# Substitutions in an antibody Fv against a peptidase M15A domain

The starting design was an antibody Fv, modelled against a mostly helical patch on a peptidase M15A C-terminal domain-containing protein from a marine sediment metagenome. All structures and binding effects described here came from computational prediction, not from laboratory measurement.

Target sequence: MYIKFGVDISRLNREIRRSLPLVSRLLNKHKCLAVISSTYEGNHDAGSLHYSNDAYDISATEPRYRPVFVEIKGKLGKKYDVVFKPTHIHIEYDPKQ

Starting design: VH: QVQLQQSGPELVRPGASVKMSCKASGYFDIFFEIHWVKQRPGQALEWIGMIDMVFGEPTLNQKFRGKATLNVDKSSNTAYMQLSSLTSEDSAVYYCARLDAPDDYWGQGTTLTVSS VL: DIQMTQSPASLSASVGETVTITCRASENIDDDLTWYQQKQGKSPQLLVYNADDLAEGVPSRFSGSGSGTQFSLKINSLQPEDFGGYFCQHDYHEPFTFGGGTKLEVK

Computed backbone of the complex, before any changes:
């Protein structure tokens, strides 16, 4: 797994950073390059979990990322929100009741 | 090229502890997870646990809780495993590995002999 | 914990024969099954991942199949270099348990 220039993963809270090993392995199994493209940096919606260090984005600009996105979503489970966006996979820790 | 170099063979007495090492080199990605695997002579492989080289967060097989302790030294890219309260059942070859299919890499193994 | 039952434990065969080794998981593991080859005194080497994906450099005479709880490794037209140990492992959830292994010996 690689980090895009200027991205800082050191501030990620424990539960979201614990998802990184599984996400990395799944991307590698699907021969998808694993690049963290955002954490708290950049422009996000107000109230975004990126700003509270509970989210990160994985670069995903090709359709071949869709199968691995489905597997990531299923394996992380209900405490994580995983969304496939046009340029990335968004992953956040958002435990709900 | 990724290489995992393990420490040399160990001969120890029952009740002692041992610490073995696995030095990683030849990688350029920022995330690297080390698995530890036990193999007694003529026996199956047993998964001991894993530890990440970035945060030093271990995950242990419950069977090895209290037996094995996993640590990392990020400055030397070296993973360590300590085995405590040694018995003859701990005599085995111990492997460290990066299990990241299709990119798997295994150390050469460390032979531990527990003998009275 | 997921138990992996591998069979047969040992197998004798001649060069040119076709053999099949099986692994059964005690619960569903999707396609999260890996096959390794291990030569005497050596570290394991990856053969197959995701149940049916061949690792780089593995000859096409090797093939994996299965999903869910039943998996097979097939070796067509055995070569002298194919004799040795074979193990399966799952990575569905921790602990990532191994099968008991198969010793493939020349007849």
């Amino acid at each position: 797994m690689y980090i895009k220039f200027g991205v800082d993963i050191s501030r990620l809270n424990r539960e979201i950073r614990r998802s990184l090993p599984l996400v990395s392995r799944l991307l590698n199994k699907h021969k998808c390059l694993a690049v963290i493209s955002s954490t708290y940096e950049g422009n996000h919606d107000a109230g975004s979990l990126h700003y509270s260090n509970d989210a990160y984005d994985i670069s995903a600009t090709e359709p071949r990322y869709r199968p691995v996105f489905v597997e990531i979503k299923g394996k992380l489970g209900k405490k994580y929100d995983v969304v496939f966006k046009p340029t990335h996979i968004h992953i956040e820790y958002d435990p709900k009741q | 090229q990724v290489q995992l170099q393990q420490s040399g063979p160990e001969l120890v007495r029952p009740g002692a502890s041992v610490k073995m090492s696995c030095k990683a080199s030849g990688y350029f990605d920022i995330f690297f997870e080390i698995h530890w695997v036990k193999q007694r002579p003529g026996q199956a492989l047993e998964w001991i646990g894993m530890i990440d080289m970035v945060f030093g967060e271990p995950t242990l097989n419950q069977k090895f809780r209290g037996k094995a302790t996993l640590n990392v030294d990020k400055s030397s890219n070296t993973a360590y495993m300590q085995l405590s309260s040694l018995t003859s059942e701990d005599s085995a070859v111990y492997y460290c590995a990066r299990l990241d299919a299709p990119d798997d890499y295994w150390g050469q193994g460390t032979t531990l002999t527990v003998s009275s | 914990d997921i138990q992996m039952t591998q069979s047969p434990a040992s197998l004798s065969a001649s060069v040119g024969e076709t053999v099949t080794i099986t692994c059964r998981a005690s619960e569903n593991i999707d396609d999260d099954l890996t096959w390794y080859q291990q030569k005497q005194g050596k570290s394991p080497q990856l053969l197959v991942y995701n149940a049916d994906d061949l690792a780089e450099g593995v000859p096409s005479r090797f093939s994996g199949s299965g999903s869910g709880t039943q998996f097979s490794l097939k070796i067509n037209s055995l070569q002298p270099e194919d004799f040795g140990g074979y193990f399966c492992q799952h990575d569905y959830h921790e602990p990532f348990t191994f099968g008991g292994g198969t010793k493939l010996e020349v007849k």

Binder residues are labelled HC (heavy chain) or LC (light chain), and unlabelled residues belong to the target. Numbering is sequential along each chain.

In CDR-H1, HC D29 and HC I30 met the target's N-terminal loop, while HC F31 and HC E33 lay against P21, the latter also pairing with R25. In CDR-H2, HC F55 rested on I9, R17 and L20, and HC E57 formed salt bridges with R14, R17 and R18. CDR-H3 gathered around N28, and the light chain reached K29 and K75.

## HC A101P

The predicted affinity of the HC A101P variant, set against the starting design, came out far behind. HC A101 in CDR-H3 had hydrogen bonded to N28 through its backbone, and with proline the model could not place the binder reliably. Proline restricts backbone geometry and may have strained the loop. The starting design remained the running best.

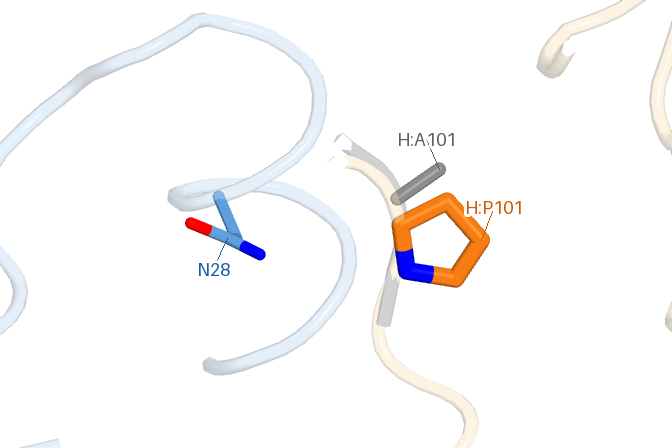
HC A101P near target N28, with the old side chain in gray, the new one in orange and the target in blue. Throughout, dashed lines are the polar contacts of just the one model drawn; the text counts only contacts that most of the models share.

## HC F55H

HC F55H seemed to diminish predicted affinity sharply and was dropped. The phenylalanine had covered I9, L20 and part of R17, whereas the variant had no dependable docking. Histidine is smaller and more polar, so it probably suited this largely greasy patch poorly.

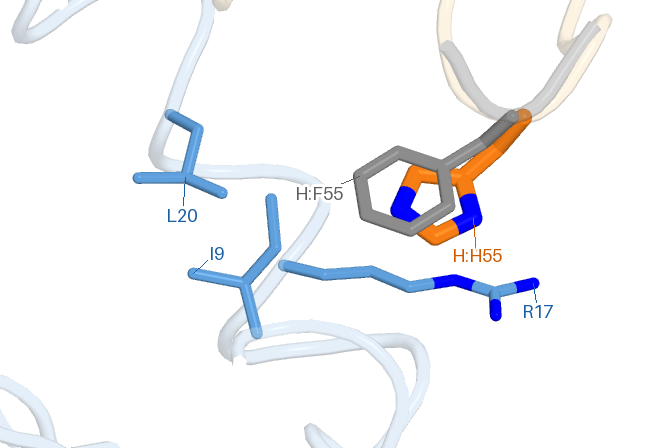
HC F55H, laid onto the earlier design's pose, with target I9, R17 and L20.

## LC D32P

With LC D32P, predicted binding went down steeply, and the candidate was discarded. This CDR-L1 aspartate had formed salt bridges with K29 and K75, despite the like charge of nearby E71. No trustworthy complex emerged with proline. Lost charge, a distorted loop or both could have been responsible.

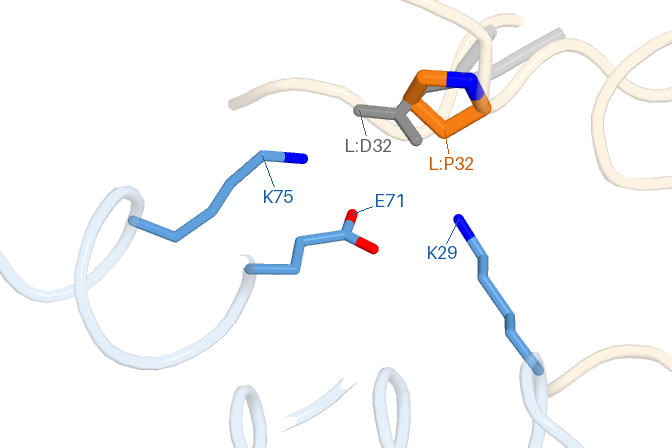
LC D32P, laid onto the earlier design's pose, with target K29, E71 and K75.

## HC T59L

Set against the running best, HC T59L came out behind in predicted affinity and was not kept. Neither threonine nor leucine touched the target consistently from this CDR-H2 position, although HC F31 lost its contact with P21. Local contacts did not explain the decline, which may have reflected a shift in how the binder sat.

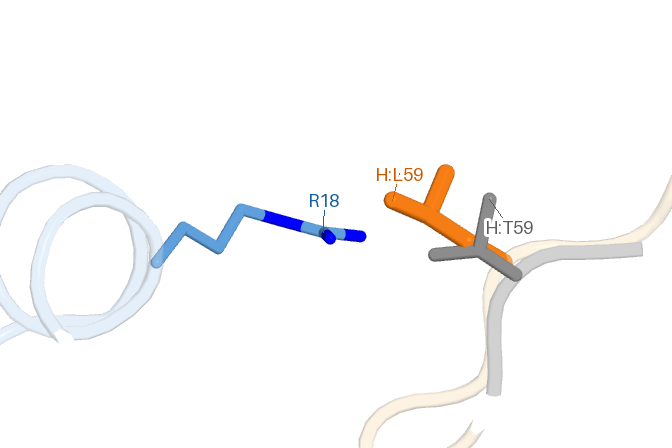
HC T59L with target R18.

## HC E33D

HC E33D appeared to weaken predicted affinity greatly and was set aside. The glutamate had lain against P21 and formed a salt bridge with R25, but the variant's placement was uncertain. Aspartate keeps the charge on a side chain one methylene shorter, which suggested that reach mattered here.

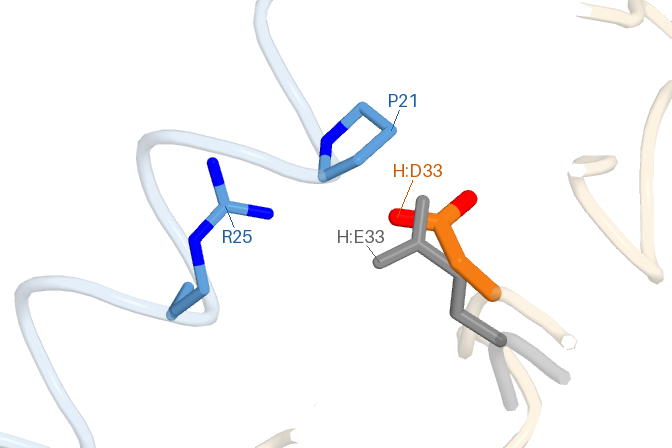
HC E33D with target P21 and R25.

## HC E57Q

Predicted binding fell a long way with HC E57Q, leaving the running best unchanged. The salt bridges to R14, R17 and R18 gave way to a complex the model could not settle. Glutamine is nearly the same shape as glutamate but neutral, so the arginine cluster probably needed a negative partner.

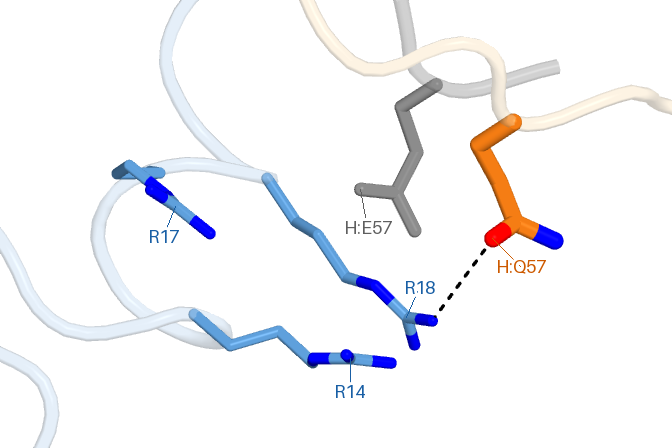
HC E57Q with target R14, R17 and R18.

## LC F96W

The predicted affinity of the LC F96W variant came out ahead, and it became the running best. Phenylalanine at this CDR-L3 position had only grazed R25, whereas tryptophan lay against it. The larger, electron-rich indole is a good partner for arginine and plausibly filled space beside it. Later candidates all carried this substitution.

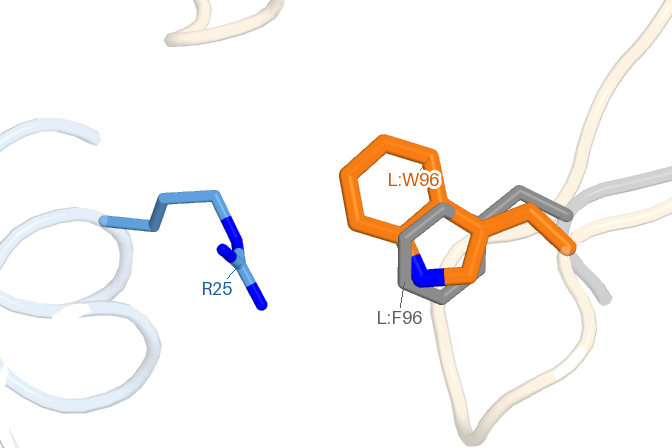
LC F96W with target R25.

## HC E57S

HC E57S seemed to reduce predicted affinity severely and was rejected. Serine only brushed R18, and the salt bridges to the arginine cluster were gone. HC F31 gained contacts with I9 and I36, but these apparently could not compensate. As with glutamine, the likely problem was the missing charge.

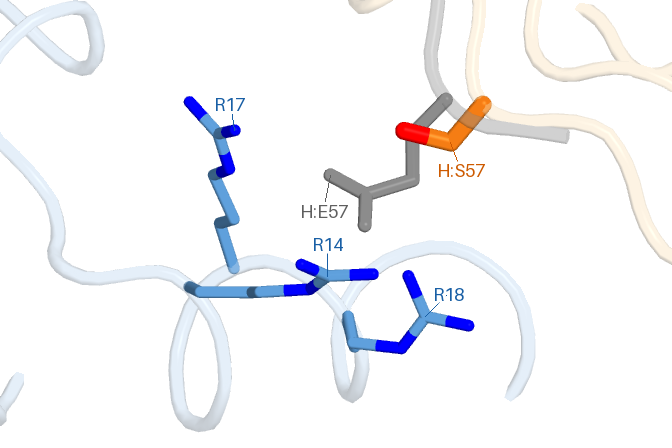
HC E57S with target R14, R17 and R18.

## HC D29V

Modelled binding went down markedly with HC D29V, which was not adopted. Aspartate had hydrogen bonded to the backbone of M1 and leaned on Y2, while valine kept only a glancing contact with Y2. A hydrocarbon side chain cannot make that hydrogen bond, and its loss probably loosened the hold on the N-terminus.

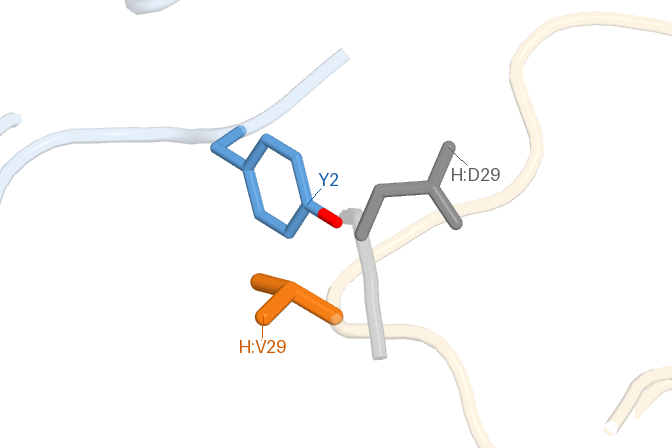
HC D29V with target Y2, the old binder laid onto the new pose.

## HC A101P in the LC F96W background

The predicted affinity of HC A101P in this background came out behind the running best, though by less than in its earlier comparison, and it was again dropped. This time the backbone hydrogen bond to N28 survived, presumably through the carbonyl, and HC D100 gained contact with R25. The contacts did not account for the loss, so loop strain remained only a possibility.

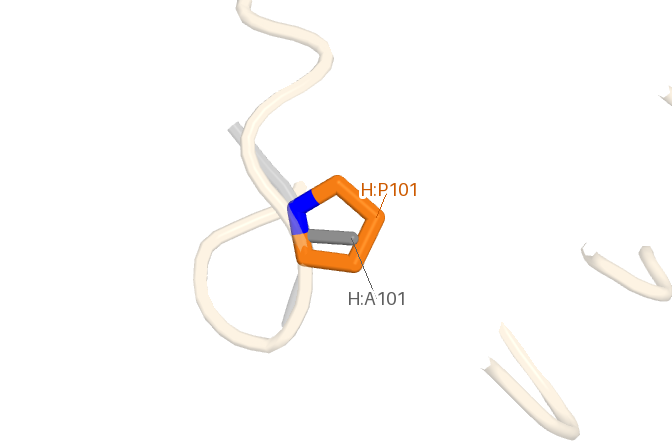
HC A101P, with no target residue close enough to be drawn.

## HC E57D

HC E57D seemed to enhance predicted affinity and joined LC F96W in the running best. Aspartate kept the salt bridges to R14 and R17 and touched R18 without pairing with it. The backbone of HC P58 gained a hydrogen bond to R18, while LC N50 lost contact with K29. The shorter acid may have preserved the attraction while letting R18 settle against the loop.

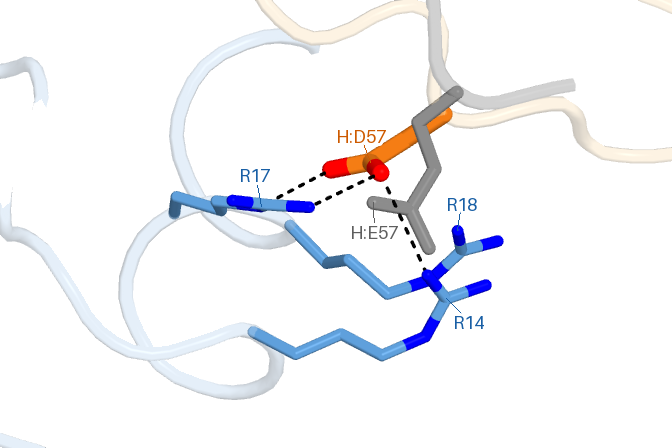
HC E57D with target R14, R17 and R18.

## HC F55Q

With HC F55Q, predicted binding dropped heavily, so phenylalanine stayed. In the running best its ring lay over I9, S10 and R17, but glutamine yielded no reliable binding geometry. Together with histidine, this suggested that the patch preferred a large nonpolar surface to a polar side chain.

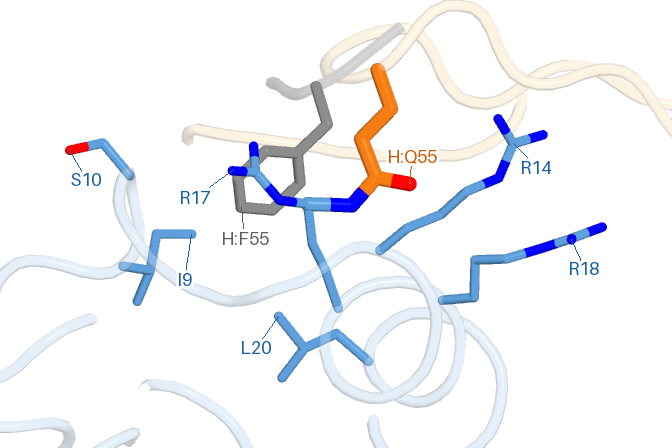
HC F55Q with target I9, S10, R14, R17, R18 and L20.

## HC D103S

The predicted affinity of the HC D103S variant came out about even with the running best, which stayed in place. Serine gave up the aspartate's hydrogen bond to N28 and found no lasting partner. The backbones of HC D100 and HC A101 also lost their bonds to N28, and HC P102 lost its contact there. However, HC A101 gained a backbone-to-backbone hydrogen bond with K29, so CDR-H3 may have found a comparable alternative fit.

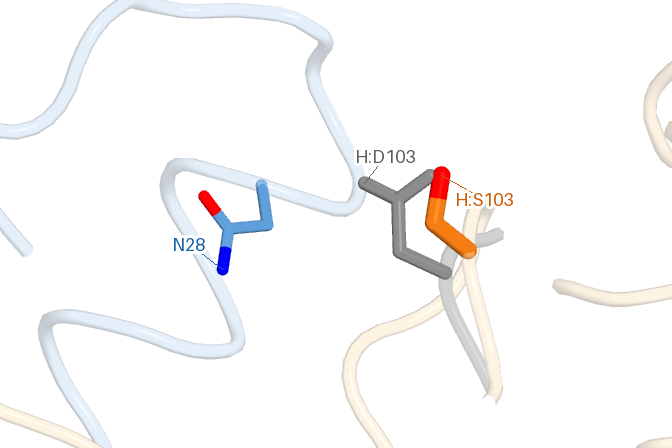
HC D103S with target N28.

## HC D29L

HC D29L appeared to lower predicted affinity and was not carried forward. Leucine lay against Y2 but lost the aspartate's contact and hydrogen bond with M1, while LC N50 gained a hydrogen bond to the backbone of K29. Better contact with Y2 might explain why the penalty was milder than with valine, although the backgrounds differed.

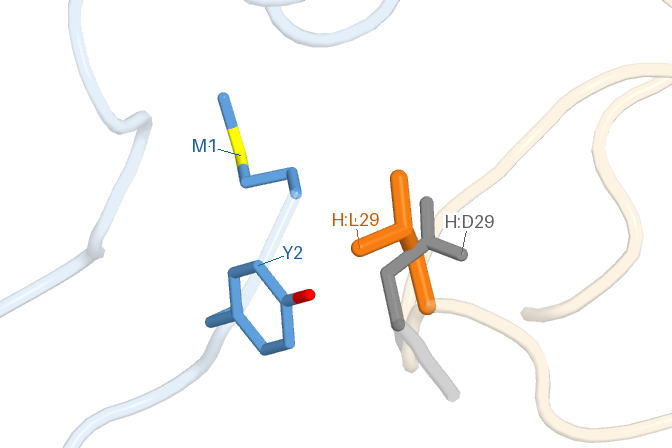
HC D29L with target M1 and Y2.

## HC D57Q

Predicted binding went down sharply with HC D57Q, and aspartate was retained. Glutamine still touched R18 but made no salt bridge with R14 or R17. The HC P58 hydrogen bond to R18 disappeared, as did the contacts of HC F31 with M1 and P21. Removing the charge seemed to unsettle CDR-H1 as well as CDR-H2.

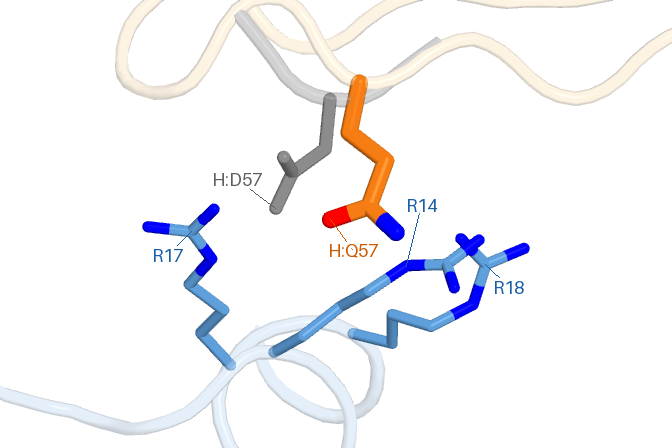
HC D57Q with target R14, R17 and R18.

## The final design

The best design overall combined LC F96W + HC E57D. Its predicted binding was far better than that of the start, and its interface was modelled with confidence. Both HC T59 and the backbone of HC P58 hydrogen bonded to R18, and HC F31 made a backbone hydrogen bond with M1.

Final design: VH: QVQLQQSGPELVRPGASVKMSCKASGYFDIFFEIHWVKQRPGQALEWIGMIDMVFGDPTLNQKFRGKATLNVDKSSNTAYMQLSSLTSEDSAVYYCARLDAPDDYWGQGTTLTVSS VL: DIQMTQSPASLSASVGETVTITCRASENIDDDLTWYQQKQGKSPQLLVYNADDLAEGVPSRFSGSGSGTQFSLKINSLQPEDFGGYFCQHDYHEPWTFGGGTKLEVK

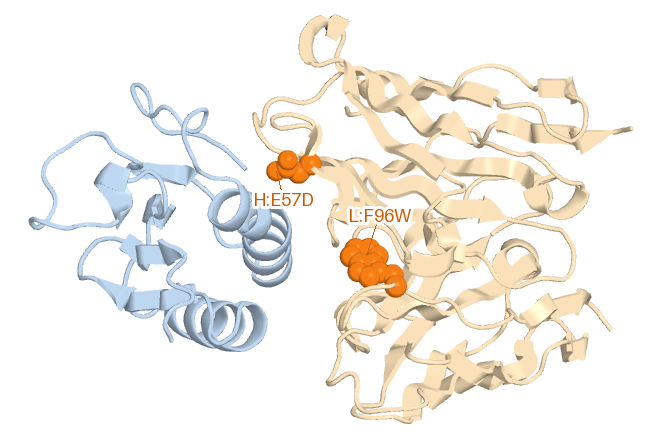
The whole final complex, with the target in pale blue, the binder in pale orange and the side chains that differ from the start as orange spheres.

## What this target wants from a binder

The predictions favored acids facing the target's basic residues, each at a suitable length. HC 57 needed a negative charge for the arginine cluster, with aspartate preferred, whereas HC 33 did better reaching R25 with glutamate. LC D32 and LC D91 supplied partners for K29, with LC D32 also serving K75, though proline was the only replacement tried there.

They also favored large aromatic side chains: phenylalanine at HC 55 over I9 and R17, and tryptophan at LC 96 against R25. At the N-terminus, aspartate at HC 29 was preferred, probably for its hydrogen bond to M1. CDR-H3 held N28, but HC 103 tolerated serine.

On these predictions, the things to avoid were neutral residues at HC 57, a shorter acid at HC 33, polar replacements at HC 55, aliphatic side chains at HC 29, leucine at HC 59, and proline at HC 101 or LC 32.